Side-chain edits in an antibody Fv against an Amphi-Trp domain-containing protein

The target is the Amphi-Trp domain-containing protein of Nibricoccus aquaticus, with the sequence: MASNRTLLAALSEQLEPKGTFVLGGESIILLGQKKLKVGERYPITFEGAVYELEITAIETTRFSVRYKNEEITRPIVITKSGK

The starting Fv, numbered sequentially along its heavy (H:) and light (L:) chains, is: VH: QVQLVQSGAEVKKPGSSVKVSCKASGGSIRNLAISWVRQAPGQGLEWMGWIKPKYGVTNYAQKFQGRVIITADESSNTAYMELNSLKSEDTAVYYCAKLMKERVGSSKYNVRLIIDIWGQGTMVTVSS VL: DIVLTQTPLSLPVSLGDQASISCRSSQSLVLSDGNSWLHWYLQKPGQSPKLLIYKASNRASGVPDRFSGSGSGTDFTLKISRVEAEDLGVYFCSQSYQLPTQTFGAGTKLELK

Co-folded model of the target and the binder:
Amino acid sequence: MASNRTLLAALSEQLEPKGTFVLGGESIILLGQKKLKVGERYPITFEGAVYELEITAIETTRFSVRYKNEEITRPIVITKSGK
Amino acid sequence: QVQLVQSGAEVKKPGSSVKVSCKASGGSIRNLAISWVRQAPGQGLEWMGWIKPKYGVTNYAQKFQGRVIITADESSNTAYMELNSLKSEDTAVYYCAKLMKERVGSSKYNVRLIIDIWGQGTMVTVSS
Amino acid sequence: DIVLTQTPLSLPVSLGDQASISCRSSQSLVLSDGNSWLHWYLQKPGQSPKLLIYKASNRASGVPDRFSGSGSGTDFTLKISRVEAEDLGVYFCSQSYQLPTQTFGAGTKLELK
């Protein structure tokens, strides 16, 4: 596994998707307290540095993020306990 | 338990490059974060950069950006610091050091790095 | 960028004295956990630096209890209750508040009168 992909996997584990919606024809994802659309960046502090992930796709049940030349798709799972 | 042993002293001419090695024992370098710090004779400590070998990520001090290359080789359990375009002002002892990870509060993700274990140092002399 | 200013630059002492070394940061080093991310190192003559105190007041493993750190925010003090010969050398403060950099104060040389 490439080093960038190993980092991206670790960074993406911190993401907490809360849901998605459509506003003005654009898909929006809720990550923690932030609303993000495709092309926007999400900063993550990890082990003494800050990295930025770019949102590359937002779908009803999954979303995709990129770091440098690596991309990963994560499920959007909403727990019953209101998270 | 981690120990860091550095390569021997070097004498270099201006305009050349130096590559200092830092061999880890007592743990895999893959799981460490390694910082490089130098000290000119009679002077203080100057941070150069660090590497996290597991992720292949580096961060350099702005002063050294473009002149320093920090790498690691997991198979030899060794980190390296290469400084290019040497000047007499680069005459210093060069240290590698292990960074310990310290959580900010209870968060497992919000972590800062603190230098805790130092190598013995490598004297690099740059003179014509 | 964060600047750490140490005073004094040289501190002459007699063995058995109490010594006090100051480090002042150009900005607060307090993170969301309420801790100040300021650290102290001792470099004995001819040796590599060694971690003494981390996060303002926590002694590193093996550090004698005659060393204590105090302060918060921007003003920090390292105290040695009774100086021993092995305590002589240069003391550096350092911060890990600012990502990703690590910076040091200029050092305070503890030396015999």

Every structure, and every gain or loss in binding, is a computational estimate and not a measurement.

The H:K54T variant is set against the starting design, and its predicted binding is inferior. H:Lys54, in CDR-H2, only grazes the target's Thr6 (target residues carry no prefix), and the shorter threonine makes no lasting contact. H:Val57 gains packing on Leu7, so the contacts do little to explain the decline.

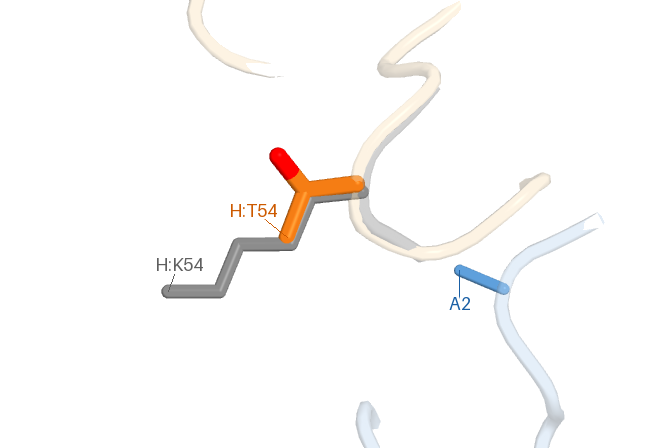
H:K54T near the target's Ala2, with the old side chain in gray, the new one in orange and target residues in blue. Each close-up shows one of several predicted models, with close polar atoms joined by dashes; the description keeps to bonds found in a majority of the models.

Per the model, H:V57I probably lowers affinity for the target. H:Val57, also in CDR-H2, lies at the edge of Leu7 and Tyr51. With isoleucine the Fv has no reliable placement on the target, so the cost of one added methyl group cannot be traced to a contact.

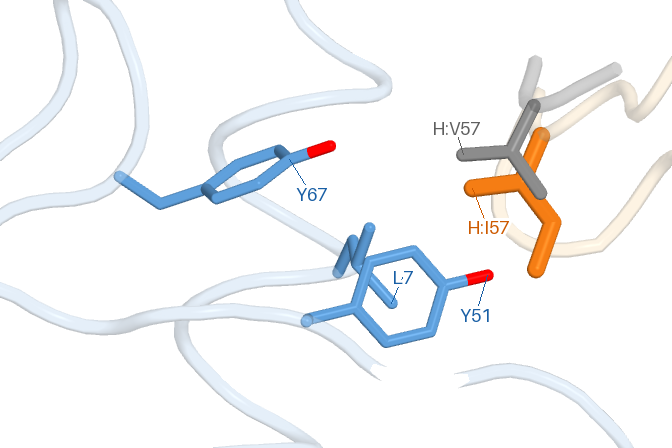
H:V57I with the target's Leu7, Tyr51 and Tyr67.

H:Y55H/H:V57A/H:K101R/L:L99R is expected to weaken binding greatly, and its binding mode is uncertain. In the starting design, H:Tyr55 lies against Thr6, Leu7 and Ala10 of a target helix and Phe46 of a strand. H:Lys101 in CDR-H3 forms a salt bridge with Glu47, and L:Leu99 in CDR-L3 covers Gly48 and Ala49. Smaller side chains in CDR-H2 and a charge beside Ala49 could each erode nonpolar packing, but their effects cannot be separated.

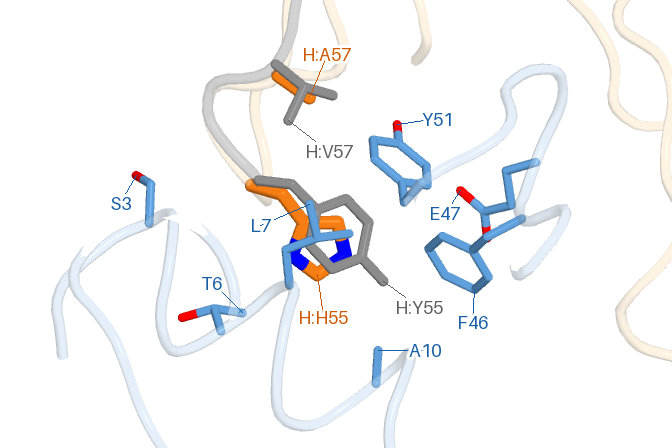
H:Y55H and H:V57A laid onto the earlier pose, with target residues including Thr6, Leu7, Phe46 and Tyr51.

The predicted effect of L:L99I on binding, judged against the starting design, is an improvement. Isoleucine keeps the leucine's contacts with Gly48 and Ala49 and also reaches Val50, while H:Lys54 settles against Thr6. The two side chains are equal in size and both nonpolar, which suggests that branching closer to the backbone fits this stretch of strand better. The edit is carried forward, and this variant becomes the best design so far.

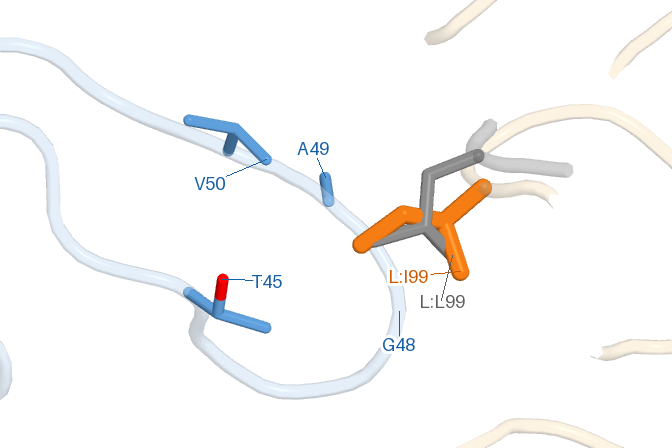
L:L99I with the target's Thr45, Gly48, Ala49 and Val50.

In this model, H:K52N/H:K54Y/H:Y109R/H:V111Y appears to leave the binder much worse at binding the target. H:Lys52 in CDR-H2 has a salt bridge with Glu47 and hydrogen bonds to the backbone of Phe46 and Glu47, whereas asparagine offers only hydrogen bonding to Glu47. H:Tyr54 scarcely reaches Thr6. In CDR-H3, H:Tyr111 still lies against Glu47 but lacks the valine's backbone hydrogen bond with Gly48. H:Arg109 keeps the packing on Gln14 and adds a salt bridge with Glu13, and H:Trp50 gains contact with Gly48. These gains evidently fall short, though no single edit can be blamed.

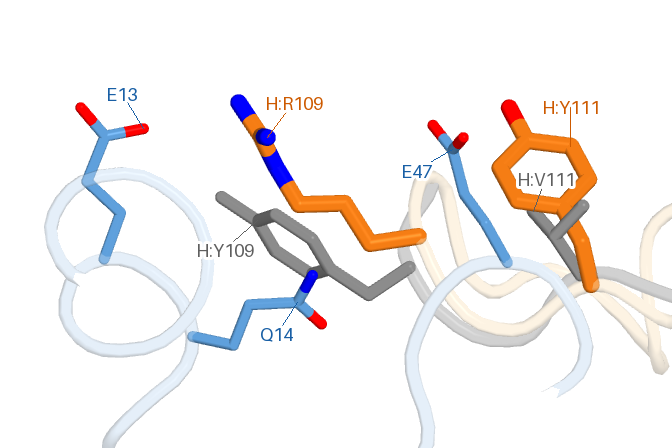
H:Y109R and H:V111Y with the target's Glu13, Gln14 and Glu47.

Once H:Y55S/H:V57P/H:V111I/L:P100K is introduced, the Fv is predicted to become a much weaker binder, with no dependable pose. Serine removes the ring that covers Thr6, Leu7 and Phe46, and proline constrains the backbone nearby. The other edits enlarge H:Val111 beside Glu47 and put a charge in place of L:Pro100, which skims Gly48 and Ala49. Lost packing and altered loop shape are both plausible causes.

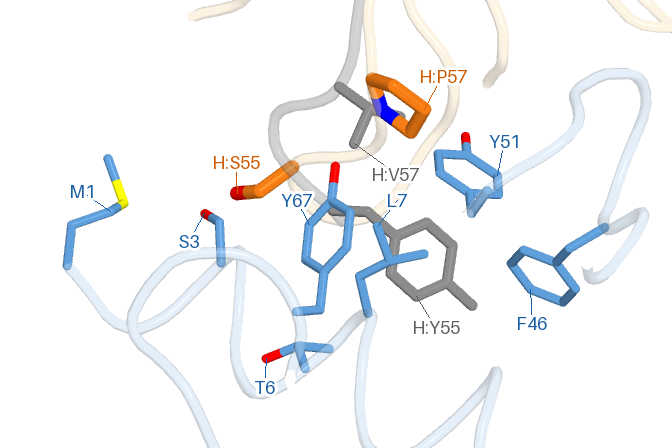
H:Y55S and H:V57P laid onto the earlier pose, with target residues including Thr6, Leu7, Phe46 and Tyr51.

The H:W50Y variant is compared with the best design so far, and its computed binding is poorer. H:Trp50 in CDR-H2 rests on Ala49. Tyrosine gives up that packing for a hydrogen bond to the backbone of Gly48, while H:Val57 closes on Tyr51. The broad indole face seems to be worth more here than a polar contact, whose partners could otherwise bond to water.

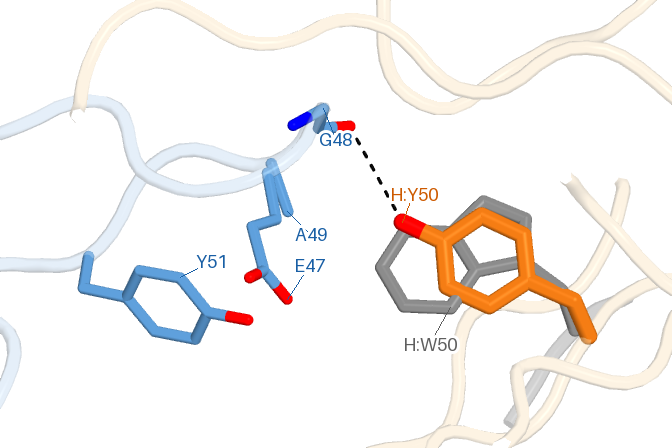
H:W50Y with the target's Glu47, Gly48, Ala49 and Tyr51.

According to the model, H:K52M/H:Y55E/H:K101V/H:Y109E probably lowers affinity sharply, and no convincing complex emerges. Both lysines that pair with Glu47 become nonpolar, and the tyrosines facing Leu7 and Gln14 become acidic. The binder thus loses positive charge and gains negative charge opposite a surface bearing Glu47 and Glu13, a likely mismatch that adds to the loss of aromatic packing.

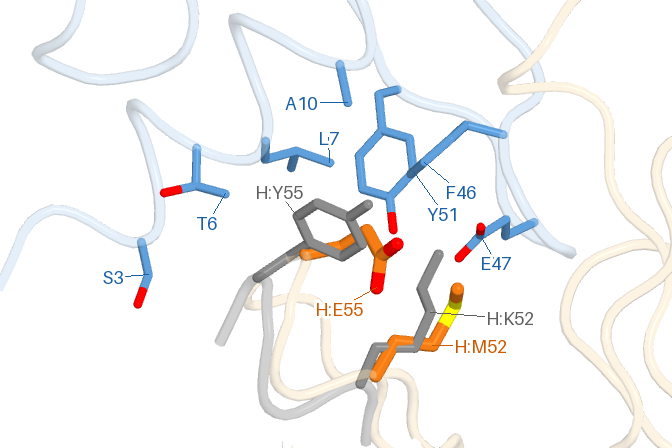
H:Y55E and H:K52M laid onto the earlier pose, with target residues including Leu7, Phe46, Glu47 and Tyr51.

H:K52I/H:M100T/H:Y109S/H:L113M is expected to weaken binding substantially. H:Ile52 still touches Glu47 but cannot supply the lysine's salt bridge or hydrogen bonds. In CDR-H3, H:Ser109 stays against Gln14, H:Met113 keeps the leucine's contacts with Glu47 and Gly48, and position 100 makes no lasting contact before or after. Packing of H:Trp50 on Gly48 and H:Val57 on Tyr51 appears, while that of H:Lys54 on Thr6 disappears. A nonpolar group beside the Glu47 carboxylate is a likely cost, although that edit is not isolated.

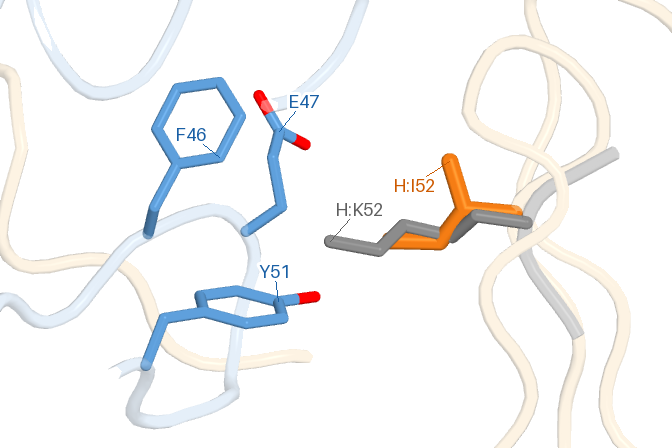
H:K52I with the target's Phe46, Glu47 and Tyr51.

The modelled effect of H:Y55D on binding, relative to the best design so far, is a reduction. The pose shifts, and aspartate keeps contact with Leu7 but leaves Thr6 and Phe46. It instead packs against and hydrogen bonds to Tyr51, with its backbone bonding to Lys68. H:Val57 meets Tyr51, H:Asn59 bonds to the Val50 backbone and H:Tyr109 reaches Phe46. However, H:Lys52 loses its packing on Glu47 and its bond to the Phe46 backbone, and H:Lys54 leaves Thr6. This single edit suggests that the tyrosine ring helps to seat the Fv, and that the new contacts do not make up for it.

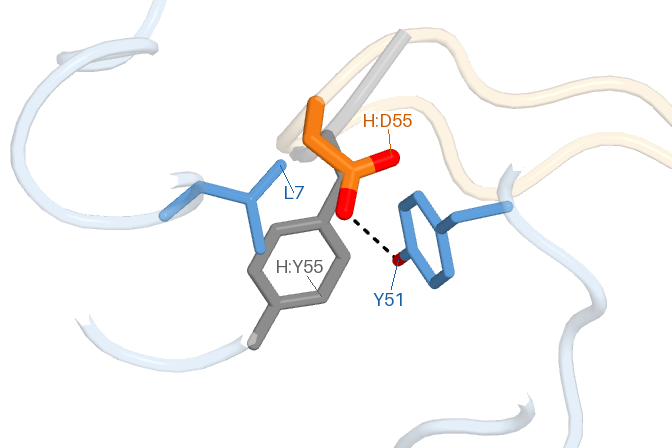
H:Y55D with the target's Leu7 and Tyr51, the old binder laid onto the new pose.

In this model, H:Y55R/H:G56R/H:V57M/L:P100V appears to leave the binder far less able to bind, and its position on the target is unresolved. Two arginines replace the CDR-H2 tyrosine and the glycine that brushes Ser3, methionine lengthens position 57, and CDR-L3 loses a proline. Long, charged side chains probably suit the largely nonpolar patch around Leu7 and Phe46 poorly, though the other edits may contribute.

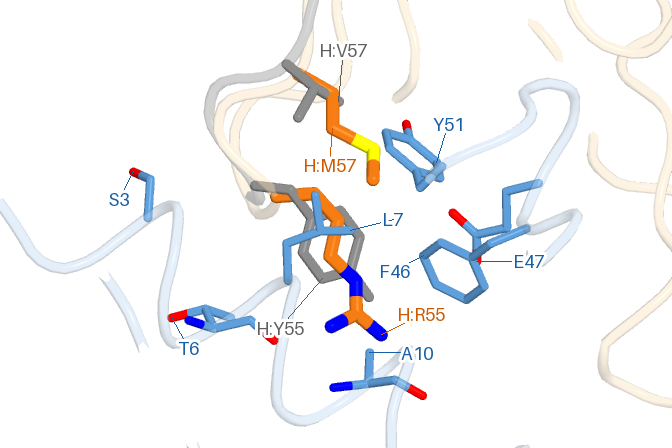
H:Y55R and H:V57M laid onto the earlier pose, with target residues including Thr6, Leu7, Phe46 and Tyr51.

With H:K52F/H:Y55S/H:L113H/L:P100N introduced, the Fv is predicted to become a far weaker binder, without a trustworthy pose. Phenylalanine cannot hydrogen bond to Glu47, and serine cannot span Thr6, Leu7 and Phe46. The remaining edits put polar groups near Gly48 in place of leucine and proline. The pattern of polar and nonpolar side chains is largely reversed, which may account for the result.

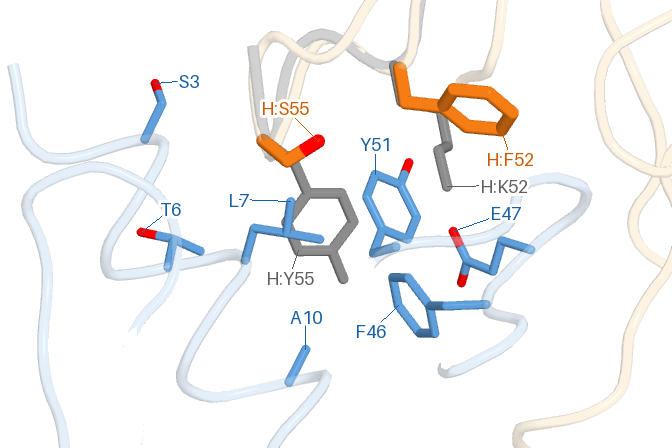
H:Y55S and H:K52F laid onto the earlier pose, with target residues including Leu7, Phe46, Glu47 and Tyr51.

The H:Y55D/H:G56Y/H:Y109L/H:L113R variant is set against the best design so far, and its predicted binding is far inferior. H:Y55D is unfavorable alone, and a tyrosine one position along, near Ser3, does not rescue this combination. Leucine replaces the ring at Gln14, and arginine replaces the leucine against Glu47 and Gly48. The complex is too uncertain to show whether that arginine pairs with Glu47.

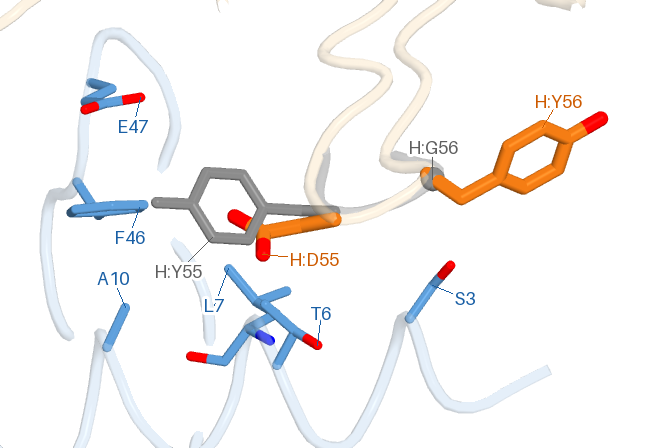
H:Y55D and H:G56Y laid onto the earlier pose, with target residues including Ser3, Thr6, Leu7 and Phe46.

Per the model, H:K52T/H:G56N/H:V111N/L:P100M probably lowers affinity markedly. No clear binding mode remains, even though H:Tyr55 is retained. Threonine is short and uncharged beside the lysine that engages Glu47, and asparagine replaces the nonpolar valine against the same residue. Replacing glycine and proline may also reshape CDR-H2 and CDR-L3.

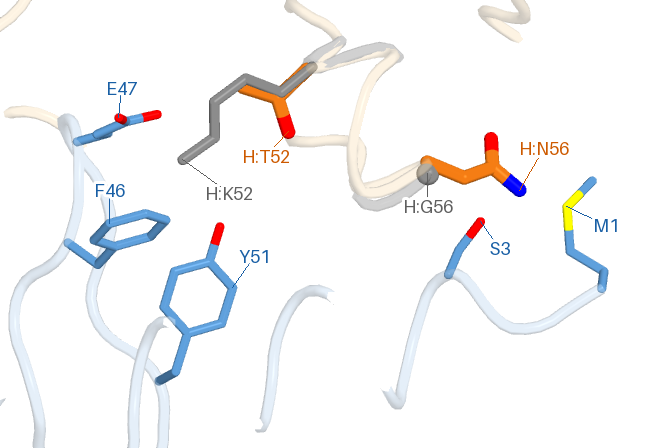
H:K52T and H:G56N laid onto the earlier pose, with target residues including Ser3, Phe46, Glu47 and Tyr51.

H:K54Y/H:Y55E/H:G56N/H:V111L is expected to weaken binding severely, and the Fv cannot be placed with confidence. The edits rewrite the CDR-H2 segment facing Ser3, Thr6 and Leu7 and enlarge the valine beside Glu47. A ring at position 54 apparently does not compensate for an acid at 55, in keeping with the other replacements of H:Tyr55, though the share of each edit is unknown.

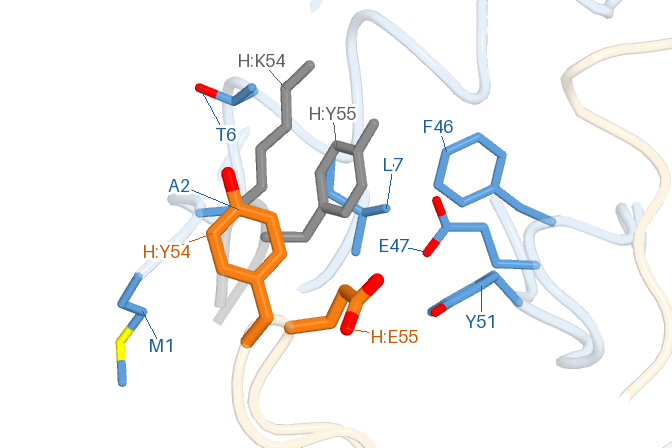
H:Y55E and H:K54Y with target residues including Thr6, Leu7, Phe46 and Glu47.

The predicted effect of H:A33I/H:K52N/H:K101R/H:N110Q on binding, judged against the best design so far, is an improvement. H:Asn52 hydrogen bonds to Glu47 in place of the lysine's wider network, and H:Arg101 preserves the packing and salt bridge with that residue. H:Ile33 in CDR-H1 just reaches Glu47, which alanine does not, and position 110 in CDR-H3 stays out of steady contact. H:Trp50 gains packing on Gly48, while H:Lys54 leaves Thr6 and H:Val111 loses its backbone bond with Gly48.

Arginine and asparagine may together make a better-fitting polar site for the glutamate, but the contacts do not clearly explain the gain. H:K52N and H:K101R have each appeared in a much poorer variant, so the credit belongs to the combination. All four edits are carried forward.

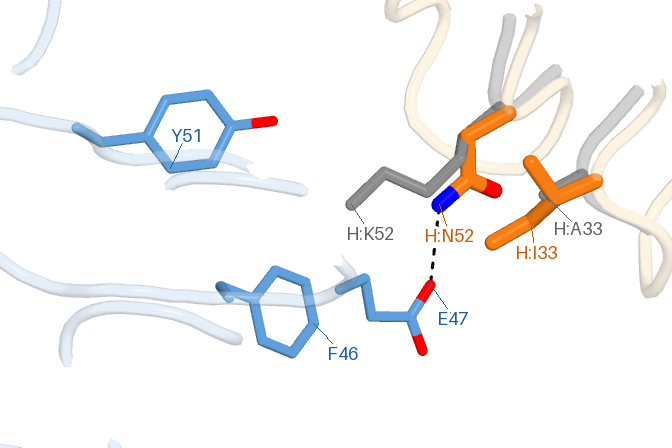
H:K52N and H:A33I with the target's Phe46, Glu47 and Tyr51.

In this model, H:N52I/H:V57T/H:L99G/H:L113M appears to leave the binder much worse at binding than the best design so far. H:Ile52 trades hydrogen bonding to Glu47 for packing alone, while H:Thr57 lies against Tyr51 as the valine does. H:Met113 loses the leucine's contacts with Glu47 and Gly48, H:Val111 leaves Glu47, and H:Trp50 leaves Gly48. Heavy-chain position 99 makes no steady target contact, but glycine there may loosen CDR-H3. Since methionine at 113 holds its contacts in an earlier variant, the weakened grip on the target loop probably depends on the accompanying edits.

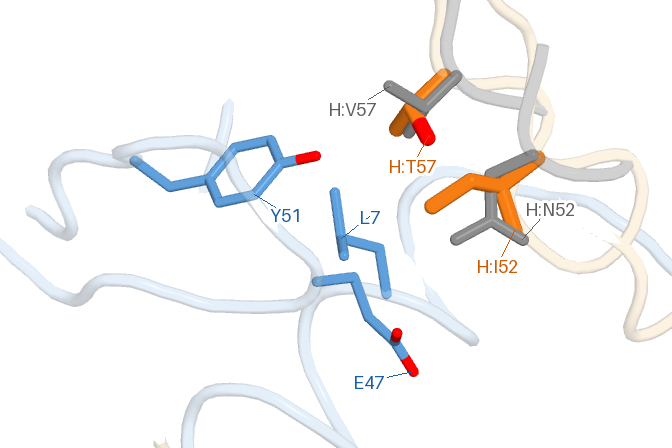
H:V57T and H:N52I with the target's Leu7, Glu47 and Tyr51.

The best design overall carries H:A33I/H:K52N/H:K101R/H:N110Q/L:L99I. It is predicted to bind far better than the starting Fv, with moderate confidence in the modelled interface. Its sequence is: VH: QVQLVQSGAEVKKPGSSVKVSCKASGGSIRNLIISWVRQAPGQGLEWMGWINPKYGVTNYAQKFQGRVIITADESSNTAYMELNSLKSEDTAVYYCAKLMRERVGSSKYQVRLIIDIWGQGTMVTVSS VL: DIVLTQTPLSLPVSLGDQASISCRSSQSLVLSDGNSWLHWYLQKPGQSPKLLIYKASNRASGVPDRFSGSGSGTDFTLKISRVEAEDLGVYFCSQSYQIPTQTFGAGTKLELK

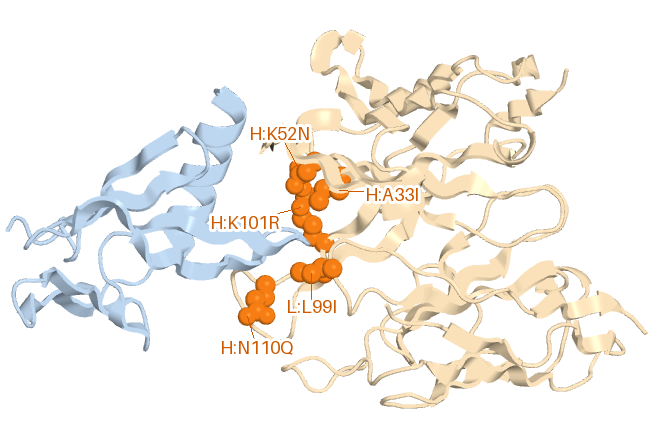
The whole final complex, with the target in pale blue, the binder in pale orange and side chains that differ from the start as orange spheres.

The predictions favor a binder that surrounds the target's Glu47–Gly48 loop. Glu47 is best served by a positive side chain at H:101 and a hydrogen-bond donor at H:52, here arginine and asparagine, with H:Val111 and H:Leu113 packed alongside. The adjoining strand favors nonpolar cover, with H:Trp50 over Gly48 and Ala49, L:Ile99 extending to Val50, and H:Val57 against Tyr51. On the helix, H:Tyr55 spans Thr6, Leu7 and Ala10 together with the strand's Phe46, while H:Tyr109 rests on Gln14 and bonds to the Glu13 backbone.

As single edits, the predictions disfavor aspartate at H:55, tyrosine at H:50, isoleucine at H:57 and threonine at H:54. With less certainty, because the evidence comes from combined edits, they also argue against other replacements of H:Tyr55, nonpolar residues at H:52, and changes to H:Gly56 or L:Pro100.